# Substitutions in a nanobody designed against a thioesterase domain-containing protein

The target was a thioesterase domain-containing protein from Hyphomicrobiales.

Target sequence: MSDVELFPGHVSPLGLGTIPHEDVHLYSGRELLQRVVEGLYPAPPIAAVLNFALTGVEEGRTVFRGVPNKRHLNPLGMVHGGWAATLLDSALGCAVHSTLAKGEAYTTVEFKVNLTRPITPDTGEIVCEGRVIHKGRTLAVSEATLKDSNGKLLAFGTETCSIFPVANLAAR

Starting nanobody, numbered sequentially rather than by an antibody scheme: QLQLVESGGGLVQAGGSMRLSCAASGTIKSIYMGWHRQAPGKQRELVAKIARDITYYDDSVKGRFTISRDNTKNTVYLQMNSLKVEDTAVYYCAAIAFGFGLKRYWGQGTQVTVSS

A model of the two together, with the target as the first chain:
């Protein structure tokens, strides 16, 4: 089992894979995501395809970083909007996840993305910050921004997540 | 900044044993430590690595080499038994540590020479 460089300067020490099923139940969302930040789980395979990683977490807040390249271009030579949308979805969902207690789960109901500035391979490192703006018993809403290293806005979005007990997954 | 210092290399006869040590010092605690080796004319390759209770060994050394770690000293060891001439290489300590992202660090290397 080899480590994997996800983008320049960032390594996944356990390569690619998923979080062990039993570990998802052992921790609050914040604690689980902090373990991801620290490289204690494999990176999800999509992170290697799109060159990004979760690099920071607090309750209700997440930071993803990534460096797109020529493999992510649309036919017109710009970074595909789907690249930005995937980072936003990840930050939006993980921000909600970071607020969940042991035994809670979530799923995305809806997210919306606005692309405000083109991204190119020359844009460099991109930072995506997610933040919960509303948390209720059964629903949470988050917002996120995607910015270049100079703080210039490239895209933003919102996401609504449904929250439910993990026991409901096992009963099905 | 993390620094890695290897020790324990040298000359040994085929069939013999040798133990390498690597101490990490600095303000950044490593999450993974391990050993790579580079034989003459070949690329550097992973030999073994350890993090917490997870270990990995290259197939060429399984059953002969054992990696272990003393977390209180931030030190990793490689016990090499049943050494073969093809194990001759420069052995490098490596670490991956959390900082702004997860970065890899290298030691300077220690020569292991196995004579027939």

All structures and binding outcomes here were predicted from modelled interfaces, and none was measured.

## Candidate 1

Glutamate in place of Tyr56, in the binder's CDR2, was predicted to be neutral for binding. The starting design had no reliable pose, and Glu56 only grazed target Met1 and Ser2. The starting design remained the parent sequence, the one on which further substitutions were made.

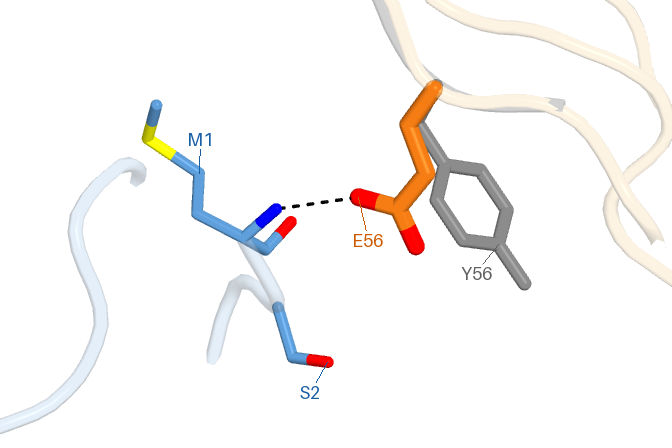
Glutamate (orange) in place of Tyr56 (gray, overlaid on the new pose), with target Met1 and Ser2 in blue. Throughout, dashed lines are the polar contacts of just the one model drawn; the description keeps to bonds found in a majority of the models.

## Candidate 2

With tryptophan in place of Phe98 in CDR3, the binder was expected to grip the target about the same. Neither aromatic ring gave a dependable pose, so there were no contacts to compare, and the parent sequence stayed.

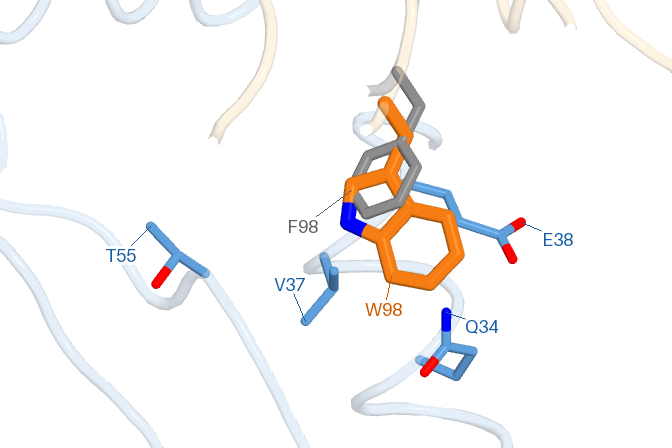
Tryptophan in place of Phe98, with target Gln34, Val37, Glu38 and Thr55.

## Candidate 3

The variant with leucine in place of Tyr32 (CDR1), arginine in place of Tyr56 (CDR2) and tryptophan in place of Phe100 (CDR3) was predicted to have lower affinity. Neither it nor the parent sequence docked convincingly, so contacts could not explain the decline. It was dropped.

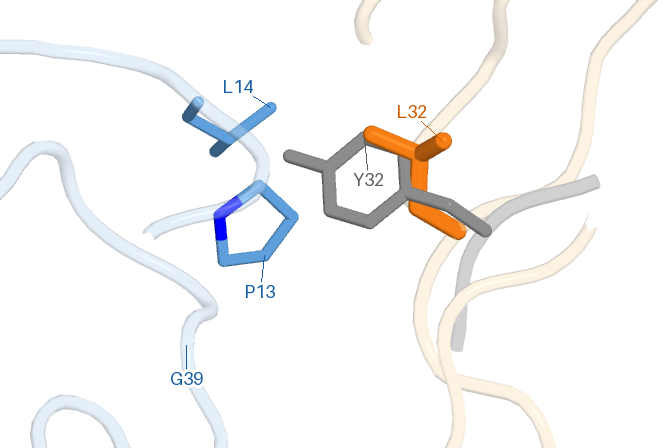
Leucine in place of Tyr32, with target Pro13, Leu14 and Gly39.

## Candidate 4

With valine in place of Ile31 in CDR1, plus methionine in place of Phe98 and arginine in place of Lys103 in CDR3, the modelled grip was tighter than before.

A credible pose emerged. Val31 rested against target Glu38, Met98 lay against target Val37 and Glu38, and Arg103 just brushed target Gly9. A smaller residue at 31 and a flexible one at 98 may have fitted this helical patch more easily, though no substitution was tested alone. All three entered the parent sequence.

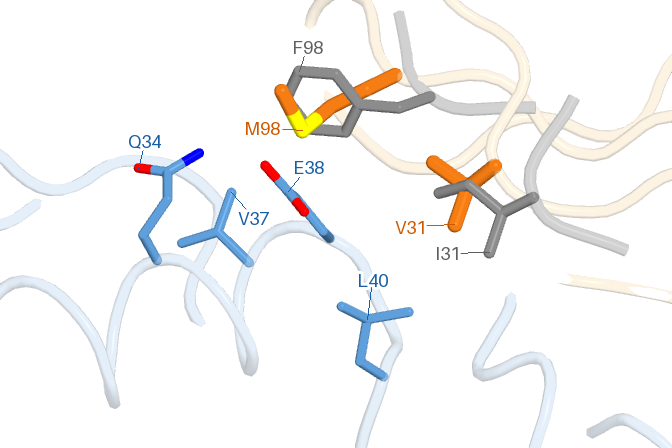
Methionine in place of Phe98 and valine in place of Ile31, with target Gln34, Val37, Glu38 and Leu40.

## Candidate 5

Tyrosine in place of Val31 in CDR1, with tryptophan in place of Lys49 and valine in place of Arg52 in CDR2, was predicted to be highly detrimental to binding.

Lys49 had hydrogen-bonded to the backbone of target Met1 and Pro13, while Val31 had touched target Glu38 and Arg52 had formed a salt bridge with it. The variant had no reliable pose and was discarded. Crowding by the large rings or loss of polar contacts could have been responsible.

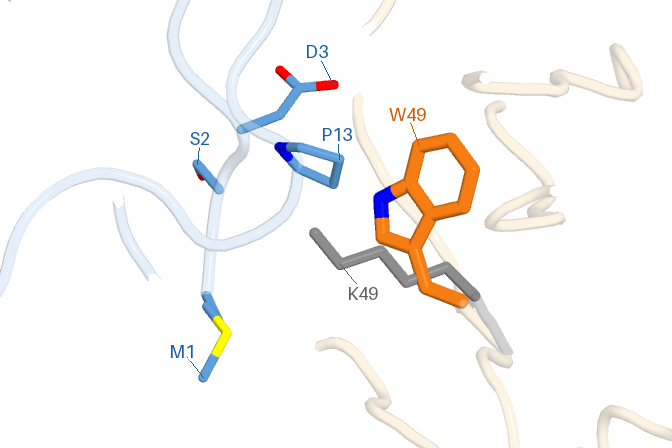
Tryptophan in place of Lys49, overlaid on the parent's pose, with target Met1, Ser2, Asp3 and Pro13.

## Candidate 6

With glutamate in place of Lys49, glycine in place of Arg52 and histidine in place of Tyr56, all in CDR2, the binder was expected to grip far worse.

Tyr56, like Lys49, had hydrogen-bonded to the backbone of target Met1. Glutamate cannot donate hydrogen bonds as lysine does, and glycine leaves no side chain at 52, which may be why no clear pose remained. The parent sequence was kept.

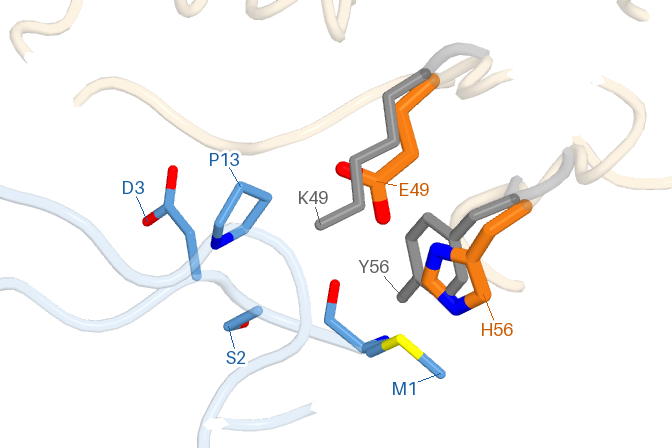
Glutamate in place of Lys49 and histidine in place of Tyr56, overlaid on the parent's pose, with target Met1, Ser2, Asp3 and Pro13.

## Candidate 7

Glycine in place of both Tyr32 and Tyr56, with asparagine in place of Arg103, was computed to lower affinity sharply.

Tyr32 had lain against target Pro13, Leu14 and Gly39 and hydrogen-bonded to that glycine's backbone, whereas Arg103 had made little contact. Removing the two rings, and perhaps loosening their loops, was a plausible cause. The variant could not be placed with confidence and was set aside.

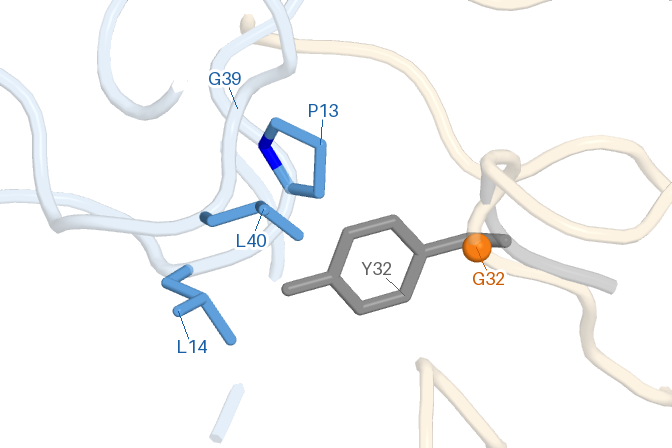
Glycine in place of Tyr32, overlaid on the parent's pose, with target Pro13, Leu14, Gly39 and Leu40.

## Candidate 8

With methionine in place of Arg52 alone, the predicted grip was looser than before.

Arg52 had occupied a mixed site, paired with target Glu38 and touching target Leu40, but close to the like charge of target Arg35. Methionine removed that repulsion but could form no salt bridge, and the pose became uncertain. This suggested that a nonpolar side chain was not enough here. The parent sequence stood.

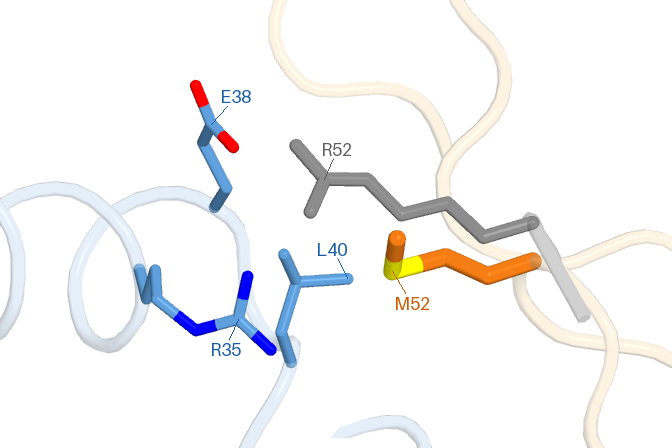
Methionine in place of Arg52, with target Arg35, Glu38 and Leu40.

## Candidate 9

Valine in place of Lys29 in CDR1, with tyrosine in place of Phe100 and aspartate in place of Gly101 in CDR3, was predicted to harm binding severely.

The old contacts did little to explain this. Lys29 had no consistent partner, Phe100 only skimmed target Thr55 and Arg65, and Gly101 hardly reached target His10. The loop may have needed glycine's flexibility. The variant lacked a trustworthy pose and was not kept.

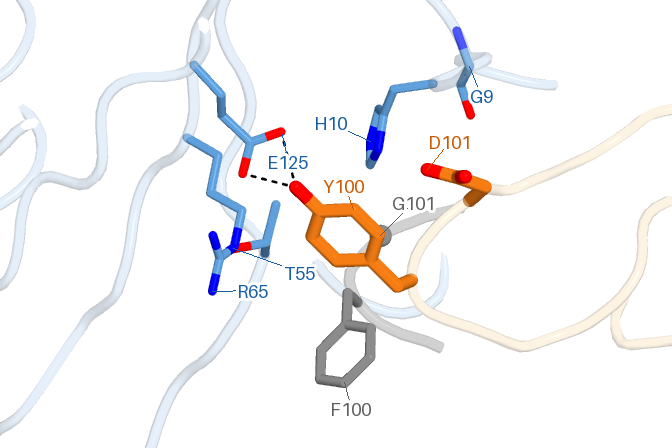
Tyrosine in place of Phe100 and aspartate in place of Gly101, with target Gly9, His10, Thr55, Arg65 and Glu125.

## Candidate 10

With methionine in place of Tyr32, glycine in place of Arg52 and lysine in place of Tyr56, the binder gripped far worse in the prediction.

The replaced side chains had supplied hydrogen bonds to the backbone of target Gly39 and Met1 and the salt bridge to target Glu38. No convincing pose survived, and the blame could not be divided among the three. The parent sequence was unchanged.

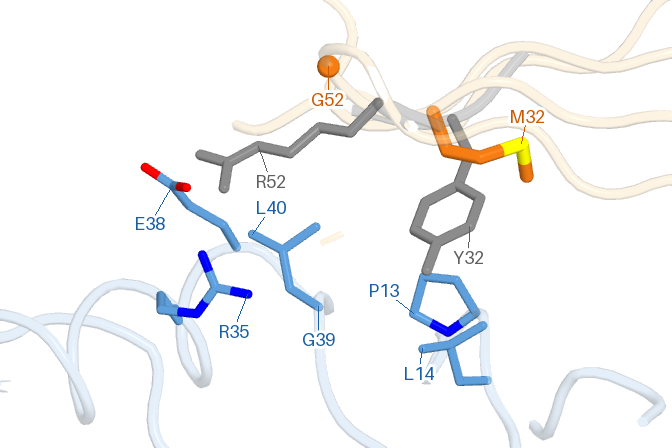
Methionine in place of Tyr32 and glycine in place of Arg52, with target Pro13, Leu14, Arg35 and Glu38 to Leu40.

## Candidate 11

The variant with threonine in place of Val31 and methionine in place of Tyr32 in CDR1, plus valine in place of Ala51 in CDR2, was predicted to have higher affinity.

Threonine is about valine's size but carries a hydroxyl. Where Val31 had simply touched target Glu38, Thr31 hydrogen-bonded to its backbone and nestled against target Gly39 and Leu40. Met32 kept only the contact with target Pro13, while Val51 reached target Leu14, where alanine had found no steady partner.

Elsewhere, binder Ile96 gained contact with target Asp3, and binder Arg104 with target Val11. Binder Leu102 left target Pro13, and binder Arg52 lost its salt bridge. The gains apparently outweighed the losses, and all three substitutions joined the parent sequence, with the credit undivided.

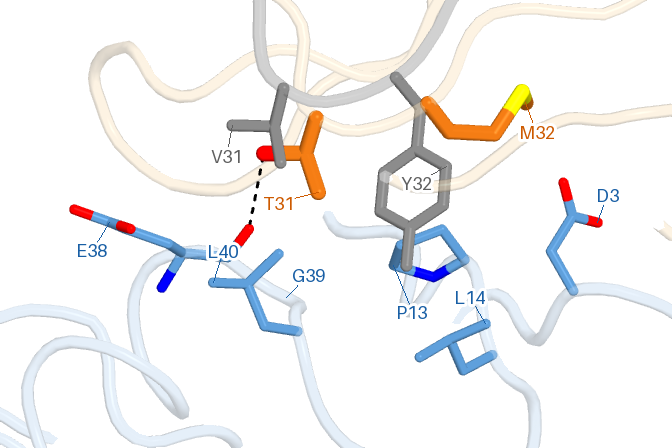
Methionine in place of Tyr32 and threonine in place of Val31, with target Asp3, Pro13, Leu14 and Glu38 to Leu40.

## Candidate 12

With glutamate in place of Arg52, the computed grip was tighter than that of the parent sequence.

Arg52 had been left beside target Arg35 with no compensating salt bridge. Glu52 paired with that arginine and still rested on target Leu40. As this was a lone substitution, turning repulsion into attraction was the likely explanation. Glu52 was carried forward.

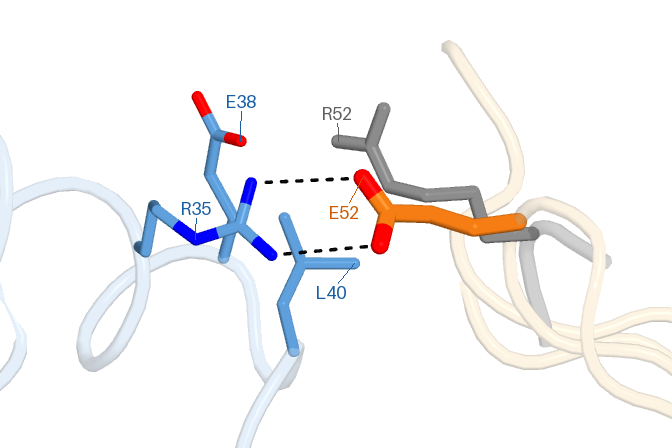
Glutamate in place of Arg52, with target Arg35, Glu38 and Leu40.

## Candidate 13

Applied together, phenylalanine in place of Met32, arginine in place of Glu52 and lysine in place of Tyr56 were predicted to be detrimental to binding.

Phe32 reached beyond target Pro13 to Glu38, Gly39 and Leu40, and binder Leu102 regained target Pro13. However, Arg52 again faced target Arg35, and Lys56 only grazed target Met1, where tyrosine had leaned on both Met1 and Leu14. Binder Thr31 also lost its hydrogen bond, and binder Val51 its contact with target Leu14. The broader packing at 32 evidently did not compensate, and the parent sequence stayed.

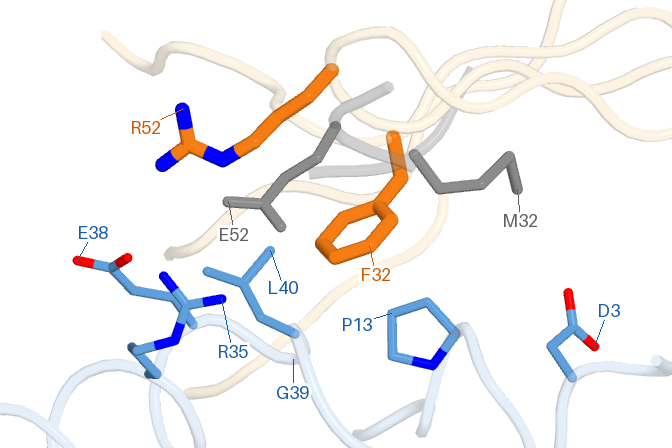
Phenylalanine in place of Met32 and arginine in place of Glu52, with target Asp3, Pro13, Arg35 and Glu38 to Leu40.

## Candidate 14

With histidine in place of Thr31 in CDR1, plus methionine in place of Ile96 and tryptophan in place of Arg104 in CDR3, the binder was expected to grip much more weakly.

Thr31 had bonded to the backbone of target Glu38, Ile96 had sat against target Asp3, Val11 and Pro13, and Arg104 had formed a salt bridge with that aspartate. Tryptophan could not replace the charge, and the other two may have fitted poorly. The variant had no dependable pose and was dropped.

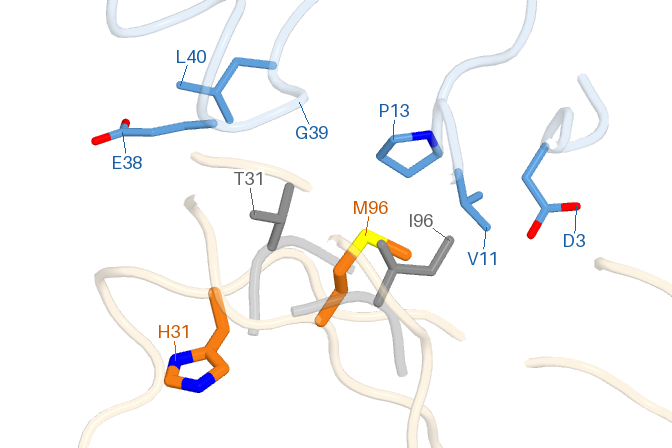
Methionine in place of Ile96 and histidine in place of Thr31, with target Asp3, Val11, Pro13 and Glu38 to Leu40.

## Candidate 15

Glutamate in place of Tyr56 was predicted to enhance affinity.

Tyr56 had touched target Met1 and Leu14 but no longer made a hydrogen bond. Glu56 both rested against target Met1 and bonded to its backbone, perhaps helped by the positive charge of the chain's amino terminus. Binder Ile54 picked up target Leu14, while binder Arg104 lost target Val11.

The same substitution had been neutral in candidate 1, which suggested that it paid off only once other contacts held CDR2 in position. It entered the parent sequence.

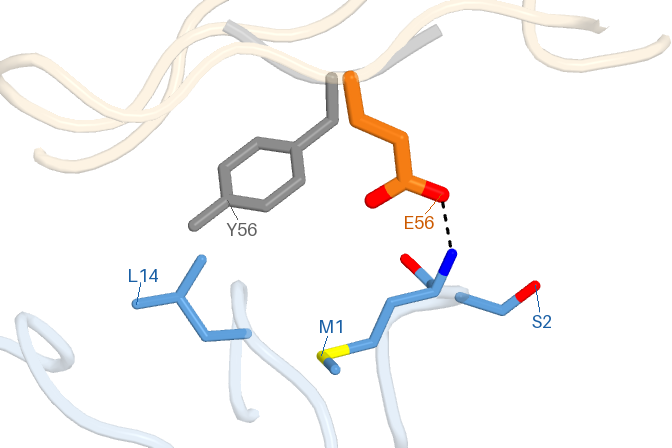
Glutamate in place of Tyr56, with target Met1, Ser2 and Leu14.

## Candidate 16

With alanine in place of Val51, lysine in place of Glu56 and leucine in place of Met98, the modelled grip was far looser than before.

Ala51 gave up target Leu14 and merely brushed target Leu40, and Lys56 found no stable partner. Leu98 touched target Val37 as methionine had, hinting that the trouble lay in CDR2. Binder Met32 and Lys49 gained target Leu14, and binder Asp53 paired with target Arg35, but binder Thr31, Glu52 and Ile54 all lost packing. The variant was not kept.

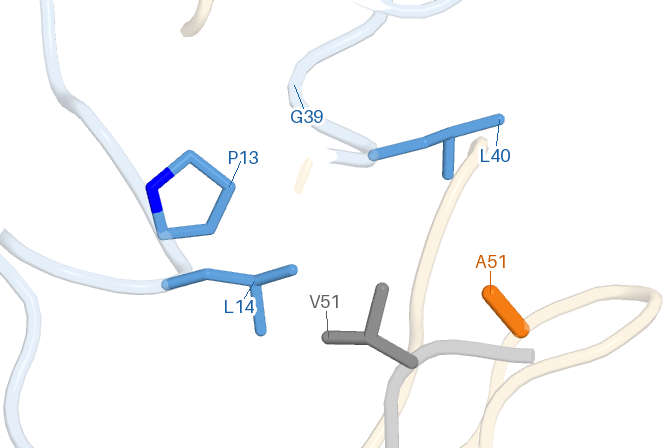
Alanine in place of Val51, with target Pro13, Leu14, Gly39 and Leu40.

## What this target wants from a binder

The best design was candidate 15, predicted to bind far better than the start, although its interface was modelled with only moderate confidence.

Final sequence: QLQLVESGGGLVQAGGSMRLSCAASGTIKSTMMGWHRQAPGKQRELVAKIVEDITEYDDSVKGRFTISRDNTKNTVYLQMNSLKVEDTAVYYCAAIAMGFGLRRYWGQGTQVTVSS

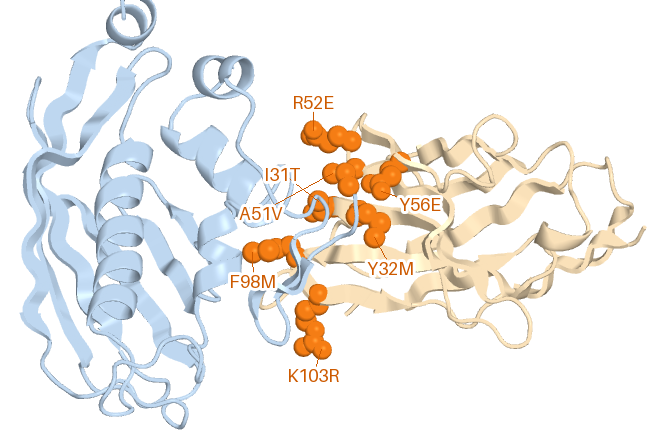
The final complex, with the target pale blue, the binder pale orange and side chains that differ from the start as orange spheres.

The predictions most clearly favored two CDR2 glutamates, each tested alone: Glu52 opposite target Arg35, and Glu56 at target Met1. As parts of combined changes, they favored a small hydrogen-bonding residue at 31 against the backbone of target Glu38, along with hydrophobic Met32, Val51 and Met98 against target Pro13, Leu14 and Val37, respectively.

Unchanged binder residues carried the rest. Lys49 bonded to the backbone of target Met1 and Pro13, Ile54 and Ile96 supplied packing, Arg104 paired with target Asp3, and the backbone of Leu102 bonded to target His10 and Val11.

The predictions disfavored methionine at 52, and arginine there once it had no acidic partner. They also went against combinations containing large rings at 31, 49 or 104, glycine at 32, 52 or 56, a positive charge at 56, or aspartate at 101, although none of those substitutions was tested alone.